A methionine, set beside a proline on one strand of the target, lay within a binding site otherwise rich in lysines, serines and threonines. The target was a DUF1905 domain-containing protein from a Chloroflexota bacterium, and the binder was a helical minibinder of 89 residues. All structures were modelled and every effect was inferred by comparing computed interfaces, so nothing here was measured.

Target sequence: MSPSPPHRRDLSQLGPSAAVLRFSIGDYFIGVAGPRTFRGKVRYFKPETASGLAVIDIPAAVTKELGGLKQLKVKGVINGVEFTSNTMPAGGGILAVSVSKKLLDAAKLSVGDRADVEIERL

Starting binder sequence: SNYSLRELKRRKAKAFDIFHEEDEKEDQDDRKVVRLAREALSLAYELLERLKEEEDPSPRLIGEIESVRGNIEFLEFSKEWAEEELASQ

This is the structural model for those sequences.
């Protein structure tokens, strides 16, 4: 029986511990536990609007790790504020996480701002 | 409803925010989510119809219509999910 794809067996071919490789986020190595981090821009869900649902796009590699293009309950931290929310498809092969007005207020964010996001699937 | 356009916008925004606060909870009450979504959808659909009455909408009005459509899309998506959770109990 053939083994799983070699790049997913473990991180031994990389040498350093998985924790040391966490900053190689663009490579998305298996073996890093915990929430995924990124910077994202708060935007209106519908382009070219001045109001409505606010979201933050989730980078494609993080989207894949969360479980694909579907609604997922997620938790994490936005600019130091703990949150839970839901994802939704955002087009272009990515998810977006919805950001309530209450969450924006708590995180002292406005639409247009960039934020530090930690996120993981519940 | 008898609401002015401005009041309809205000009530829709408030209903959406109340829905969203429950919908984002880890331990959301799915029956409450469905009820709040229905309330917000009723206002959002009424608002959408009122906004669409203009025959030659300005770019700003087009943006308002799309914003309300985005609200509806999210509300329907979340309501369907909550209904499916309830049906699986």

That methionine was Met88. The binder's third helix lay across it and extended to the target loop bearing Phe45 and Lys46, while the first helix and the loop after it met the target around Lys73, Thr84 and Ser100. Each round altered the best design so far, called the reference, and was judged against it.

In the first round, F77E was predicted to bind far more weakly. Phe77, on the binder's third helix, had rested against the target's Gln71, Met88 and Pro89, whereas the glutamate variant could not be placed reliably on the target. A charged carboxylate was probably a poor substitute for a ring on this largely nonpolar patch.

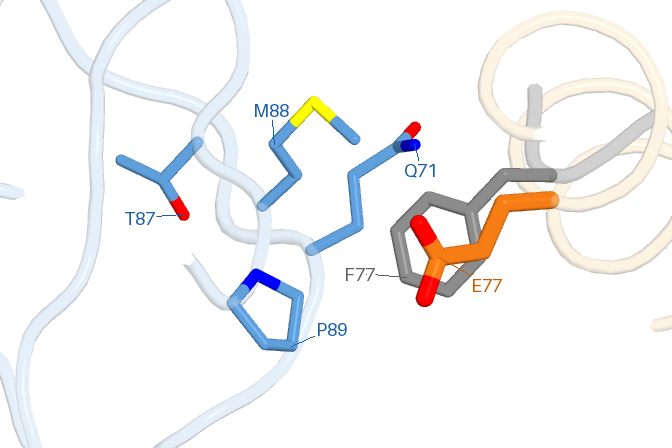
The F77E swap near target Gln71, Met88 and Pro89, with the old side chain in gray, the new one in orange and target residues in blue. The close-ups each come from a single predicted structure, whose polar contacts are dashed; only those that persist from model to model count as bonds in the text.

F77N, a neutral swap at the same position, also weakened predicted binding, though less severely. Asn77 only grazed the target's Gln71 and no longer reached Met88 or Pro89. Even without a charge, a short polar side chain apparently left too much of the patch uncovered.

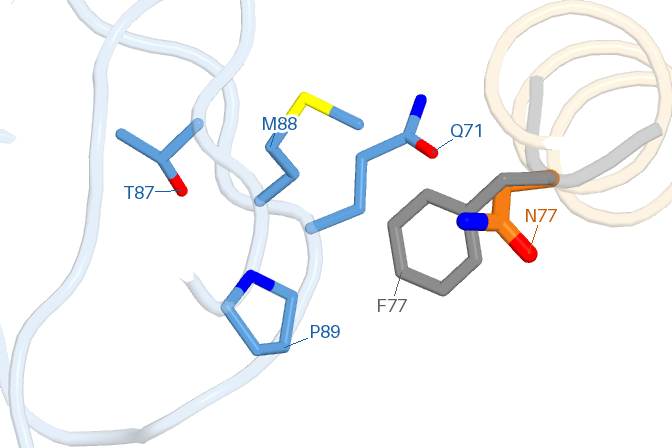
The F77N swap beside target Gln71, Met88 and Pro89.

With E73V, predicted binding became much weaker. One turn earlier on the third helix, the binder's Glu73 had leaned on the target's Phe45 and formed a salt bridge with Lys46. Valine is short, uncharged and less comfortable in a helix, and the variant yielded no trustworthy model of the complex.

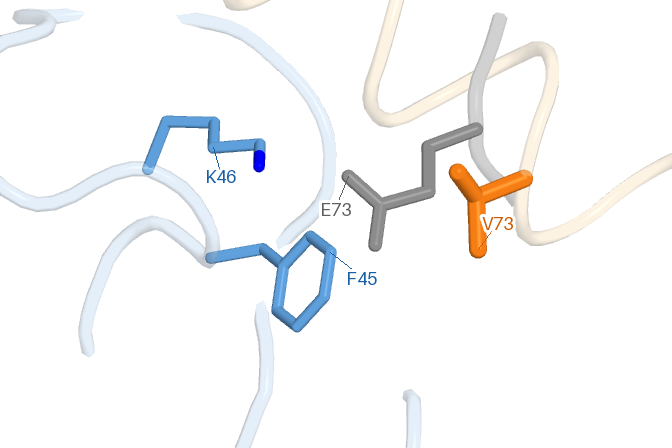
The E73V swap beside target Phe45 and Lys46.

E66Q was likewise predicted to bind far more weakly. Glu66, also on the third helix, had only brushed the target's Lys46 and Thr49, yet its amide counterpart left the binder's placement uncertain. Loss of a negative charge near Lys46 may have mattered, but such light contacts did not explain so large an effect.

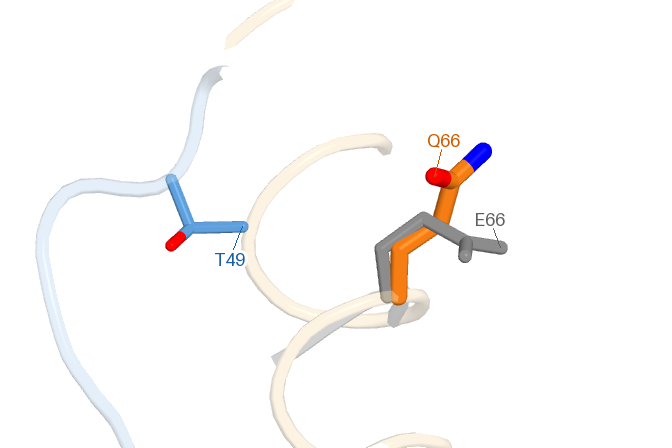
The E66Q swap near target Thr49, with the variant laid onto the earlier design's pose.

The fifth round, E73K, gave a design expected to bind much more weakly than the reference. Lysine put a positive charge where the binder's glutamate had paired with the target's Lys46, and no dependable complex emerged. Repulsion was plausible, although the valine result suggested that losing the acid could be enough.

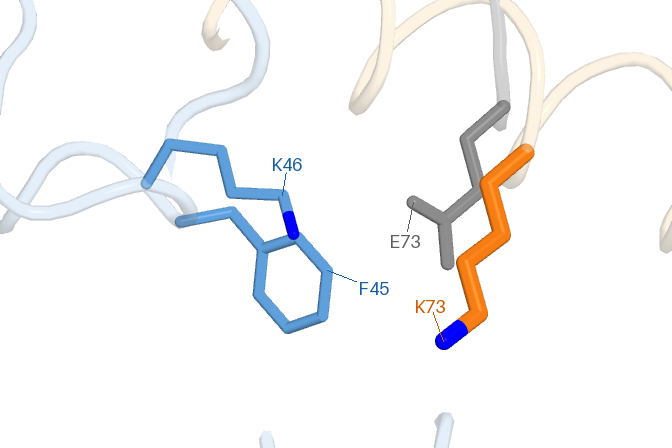
The E73K swap beside target Phe45 and Lys46.

For E66A, the prediction was weaker binding. The binder's Ala66 sat against the target's Glu48, in place of the glutamate's glancing contacts with Lys46 and Thr49. The new contact apparently did not make up for the missing charge, though it remained unclear why alanine cost less than glutamine.

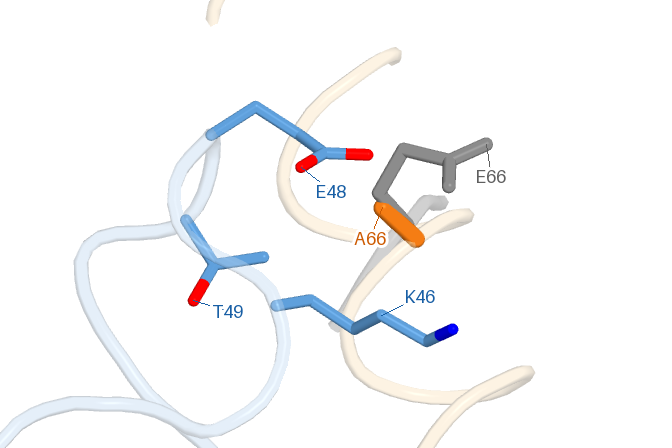
The E66A swap among target Lys46, Glu48 and Thr49.

F16I, on the binder's first helix, was predicted to bind far more weakly. Phe16 had lain against the target's Leu53, and with isoleucine the binder found no convincing position. Both residues are hydrophobic, so the loss probably reflected shape, with a shorter, branched side chain unable to stand in for a flat ring.

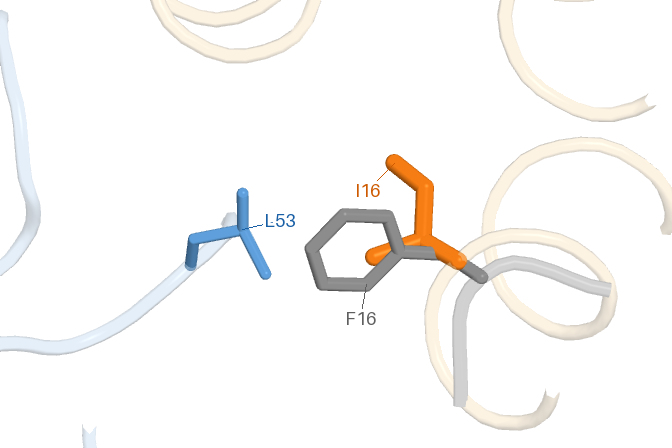
The F16I swap beside target Leu53.

The modelled binding of K25Y was weaker, and the binder shifted on the target. Lys25, in the loop after the first helix, had hydrogen-bonded through its backbone to the target's Lys73; Tyr25 bonded to Lys102 instead. The binder's Asp23 gained a salt bridge with Lys73 but lost its backbone bonds to that residue and Asn86. Its His20 traded a hydrogen bond to the target's Ser98 for packing against Ser98 and Val99. The rearranged contacts seemed worth less than those they displaced.

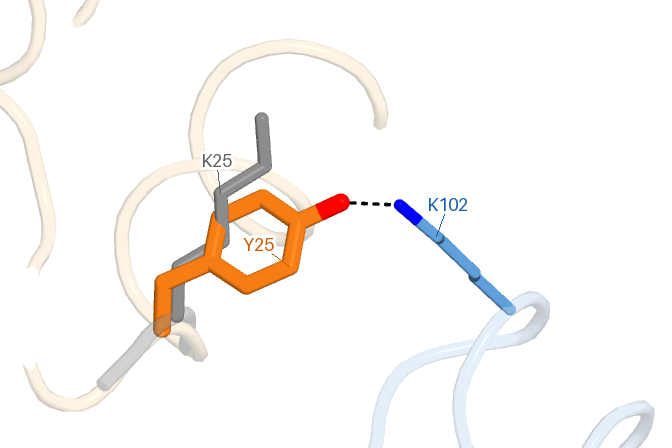
The K25Y swap near target Lys102, with the old binder laid onto the new pose.

Round nine introduced F77Y, which was predicted to bind more tightly. The binder's Tyr77 preserved the ring's contacts with the target's Gln71, Met88 and Pro89, and added a hydrogen bond to the backbone of Gln71. Together with the glutamate and asparagine results, this suggested that polarity helped here when the aromatic surface was retained. This design became the reference.

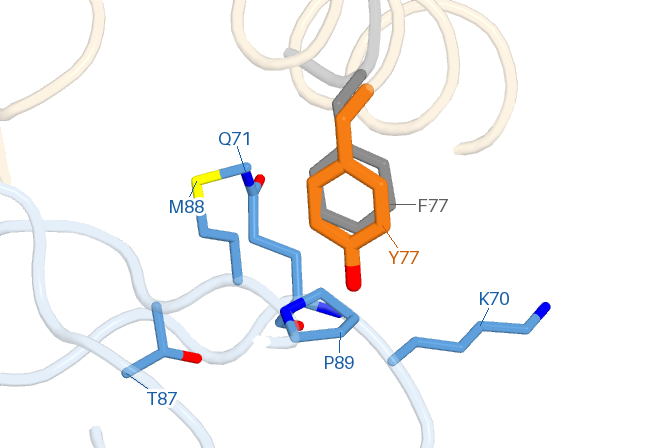
The F77Y swap against target Gln71, Met88 and Pro89.

On that background, E66Y was expected to bind more weakly. Despite its size, the binder's Tyr66 skimmed the target's Lys46 and Thr49 just as the glutamate had. An amide, a methyl group and a ring had now all fared worse than the acid, which pointed to charge as the useful property.

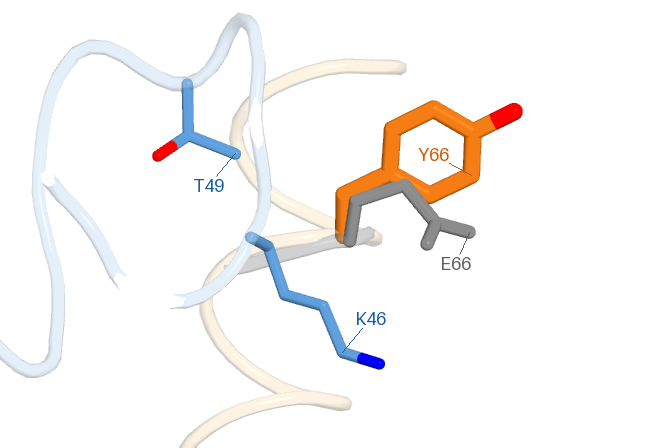
The E66Y swap near target Lys46 and Thr49.

A large loss in predicted binding followed E21M. In the reference, Glu21 on the binder's first helix made only light contact with the target's Lys102, and methionine kept no consistent contact with the target. The acid may have supplied attraction to the lysines nearby, but the contacts alone did not account for the size of the loss.

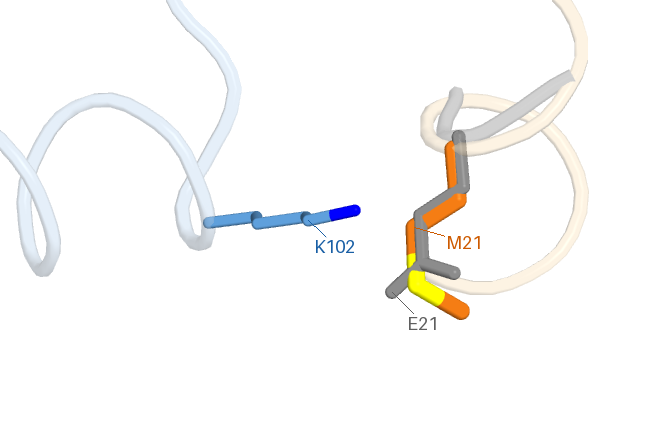
The E21M swap near target Lys102.

K25H was predicted to bind about as tightly as the reference and was not retained. The binder's His25 lost the backbone hydrogen bond to the target's Lys73 and lay loosely by Lys73 and Thr84. Neither that bond nor the lysine side chain therefore seemed essential, and the earlier cost of tyrosine may have come from the accompanying shift.

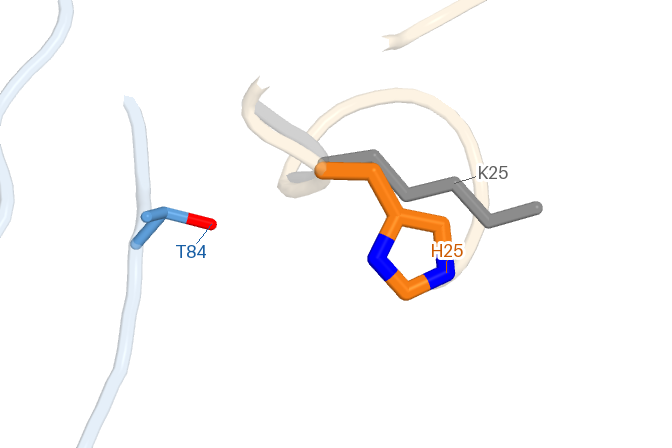
The K25H swap near target Thr84.

E73M produced another design predicted to bind far more weakly, again without a credible complex. Methionine is long and suits a helix, and might have replaced the binder glutamate's packing against the target's Phe45, but it could not form the salt bridge with Lys46. That pairing was the likeliest common loss behind all three swaps at this position.

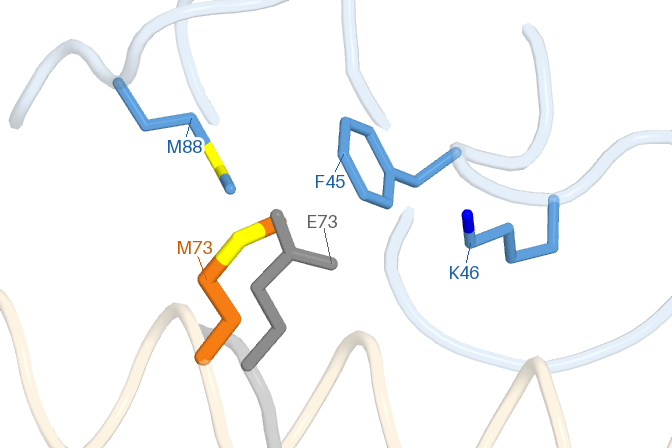
The E73M swap near target Phe45, Lys46 and Met88.

In round fourteen, F74Y tightened predicted binding. Phe74, on the binder's third helix, had nestled among the target's Leu53, Met88 and Ser98. Tyrosine kept those contacts and also hydrogen-bonded to Ser98. As at position 77, a hydroxyl seemed to pay because it found a polar partner while the ring still covered nonpolar surface. The swap joined F77Y in the reference.

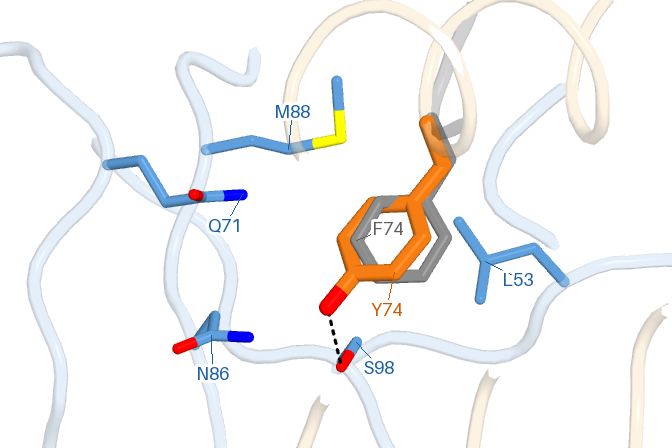
The F74Y swap among target Leu53, Met88 and Ser98.

E26A was also predicted to bind more tightly. In the binder's loop, Glu26 had pressed against the target's Leu122, whereas alanine only lightly met Thr84 and Leu122. The gains appeared nearby: the binder's Glu24 settled against the target's Ser85 and formed a hydrogen bond between their backbones, and its Gln28 came to rest on Lys73. The binder's Glu21 lost its contact with Lys102, and its Asp23 a backbone bond to Asn86. Removing a long, charged side chain from beside a leucine may have let this segment fit the target's strand better. The swap was carried forward.

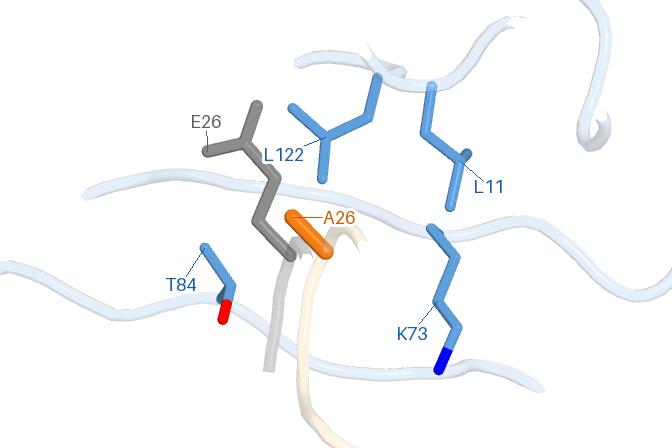
The E26A swap near target Lys73, Thr84 and Leu122.

S67G left predicted binding essentially unchanged, and the serine was kept. From the third helix, the binder's Ser67 had hydrogen-bonded to the target's Ser51 and to the backbone of Ser51 and Gly52. Glycine made only faint contact with Thr49, Ser51 and Gly52. These bonds apparently contributed little on balance, perhaps because water could satisfy the same loop groups.

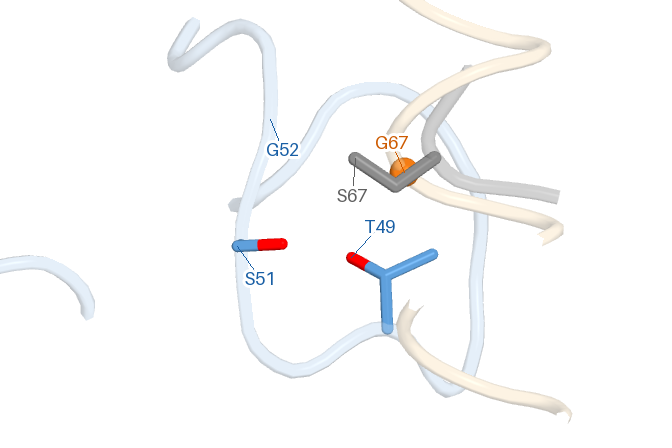
The S67G swap beside target Thr49, Ser51 and Gly52.

The paired swaps G63S/W81N, both on the third helix, were predicted to bind more tightly and entered the reference together. The binder's Gly63 had scarcely reached the target's Thr49, while Ser63 hydrogen-bonded to the backbone of Ala50. Its Trp81 had lain against the target's Gln71 and Lys73, and the smaller Asn81 retained only Gln71. Elsewhere, the binder's Asp23 regained its backbone bond to Asn86, Gln28 stopped packing against Lys73, and Ser67 lost its bond to Gly52. Neither swap was tried alone, so the gain could not be assigned to either.

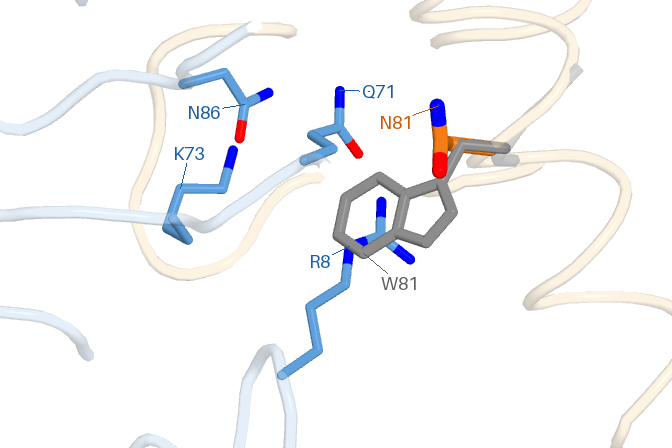
The W81N swap near target Gln71, Lys73 and Asn86.

With G70Q, the design was predicted to bind far more weakly. Gly70, on the binder's third helix, had made marginal contact with the target's Phe45 and Lys46. Glutamine packed against both and hydrogen-bonded to the backbone of Leu53, but established contacts gave way: the binder's Phe16 left Leu53, its Glu73 left Phe45, and its Tyr74 lost the bond to Ser98. The added bulk probably crowded a spot where glycine had allowed a close approach.

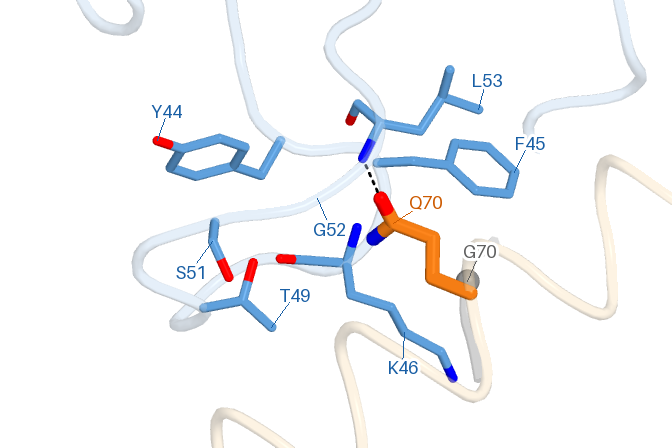
The G70Q swap beside target Phe45, Lys46 and Leu53.

The best design was therefore the reference from round seventeen, carrying E26A/G63S/F74Y/F77Y/W81N. It was predicted to bind far more tightly than the starting design, with a confidently modelled interface.

Final binder sequence: SNYSLRELKRRKAKAFDIFHEEDEKADQDDRKVVRLAREALSLAYELLERLKEEEDPSPRLISEIESVRGNIEYLEYSKENAEEELASQ

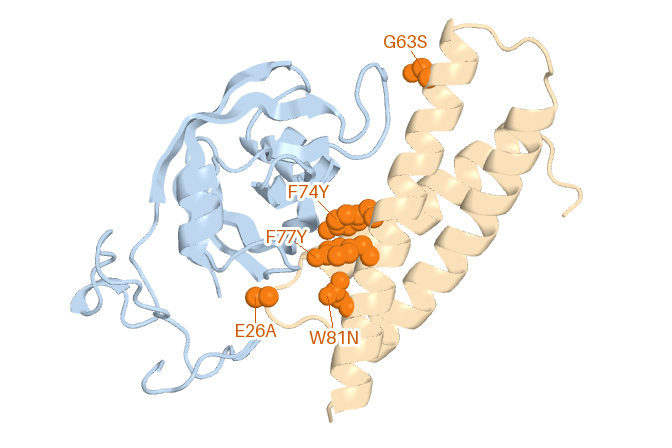
The whole final complex, with the target in pale blue, the binder in pale orange and side chains that differ from the start as orange spheres.

For this target, the predictions favored an aromatic core flanked by acids. Tyrosines at binder positions 74 and 77 covered the target's Met88 while hydrogen-bonding to Ser98 and the Gln71 backbone, respectively, and Phe16 covered Leu53. Glutamate was preferred at binder position 73, paired with the target's Lys46, and at positions 21 and 66, although their direct contacts were light. The binder's His20, Asp23, Glu24 and Gln28 supplied hydrogen bonds along the target's strands and adjoining loop, and Asp17 paired with Lys101, but none of these was varied.

Small side chains suited binder positions 26 and 70, with alanine at the former and glycine at the latter. Ser63 and Asn81 were favored as a pair, while position 25 tolerated histidine and position 67 glycine. The changes to avoid, on these predictions, were removing the ring at 16 or 77, giving up the acid at 21, 66 or 73, placing tyrosine at 25, and adding bulk at 70 at the expense of neighboring contacts.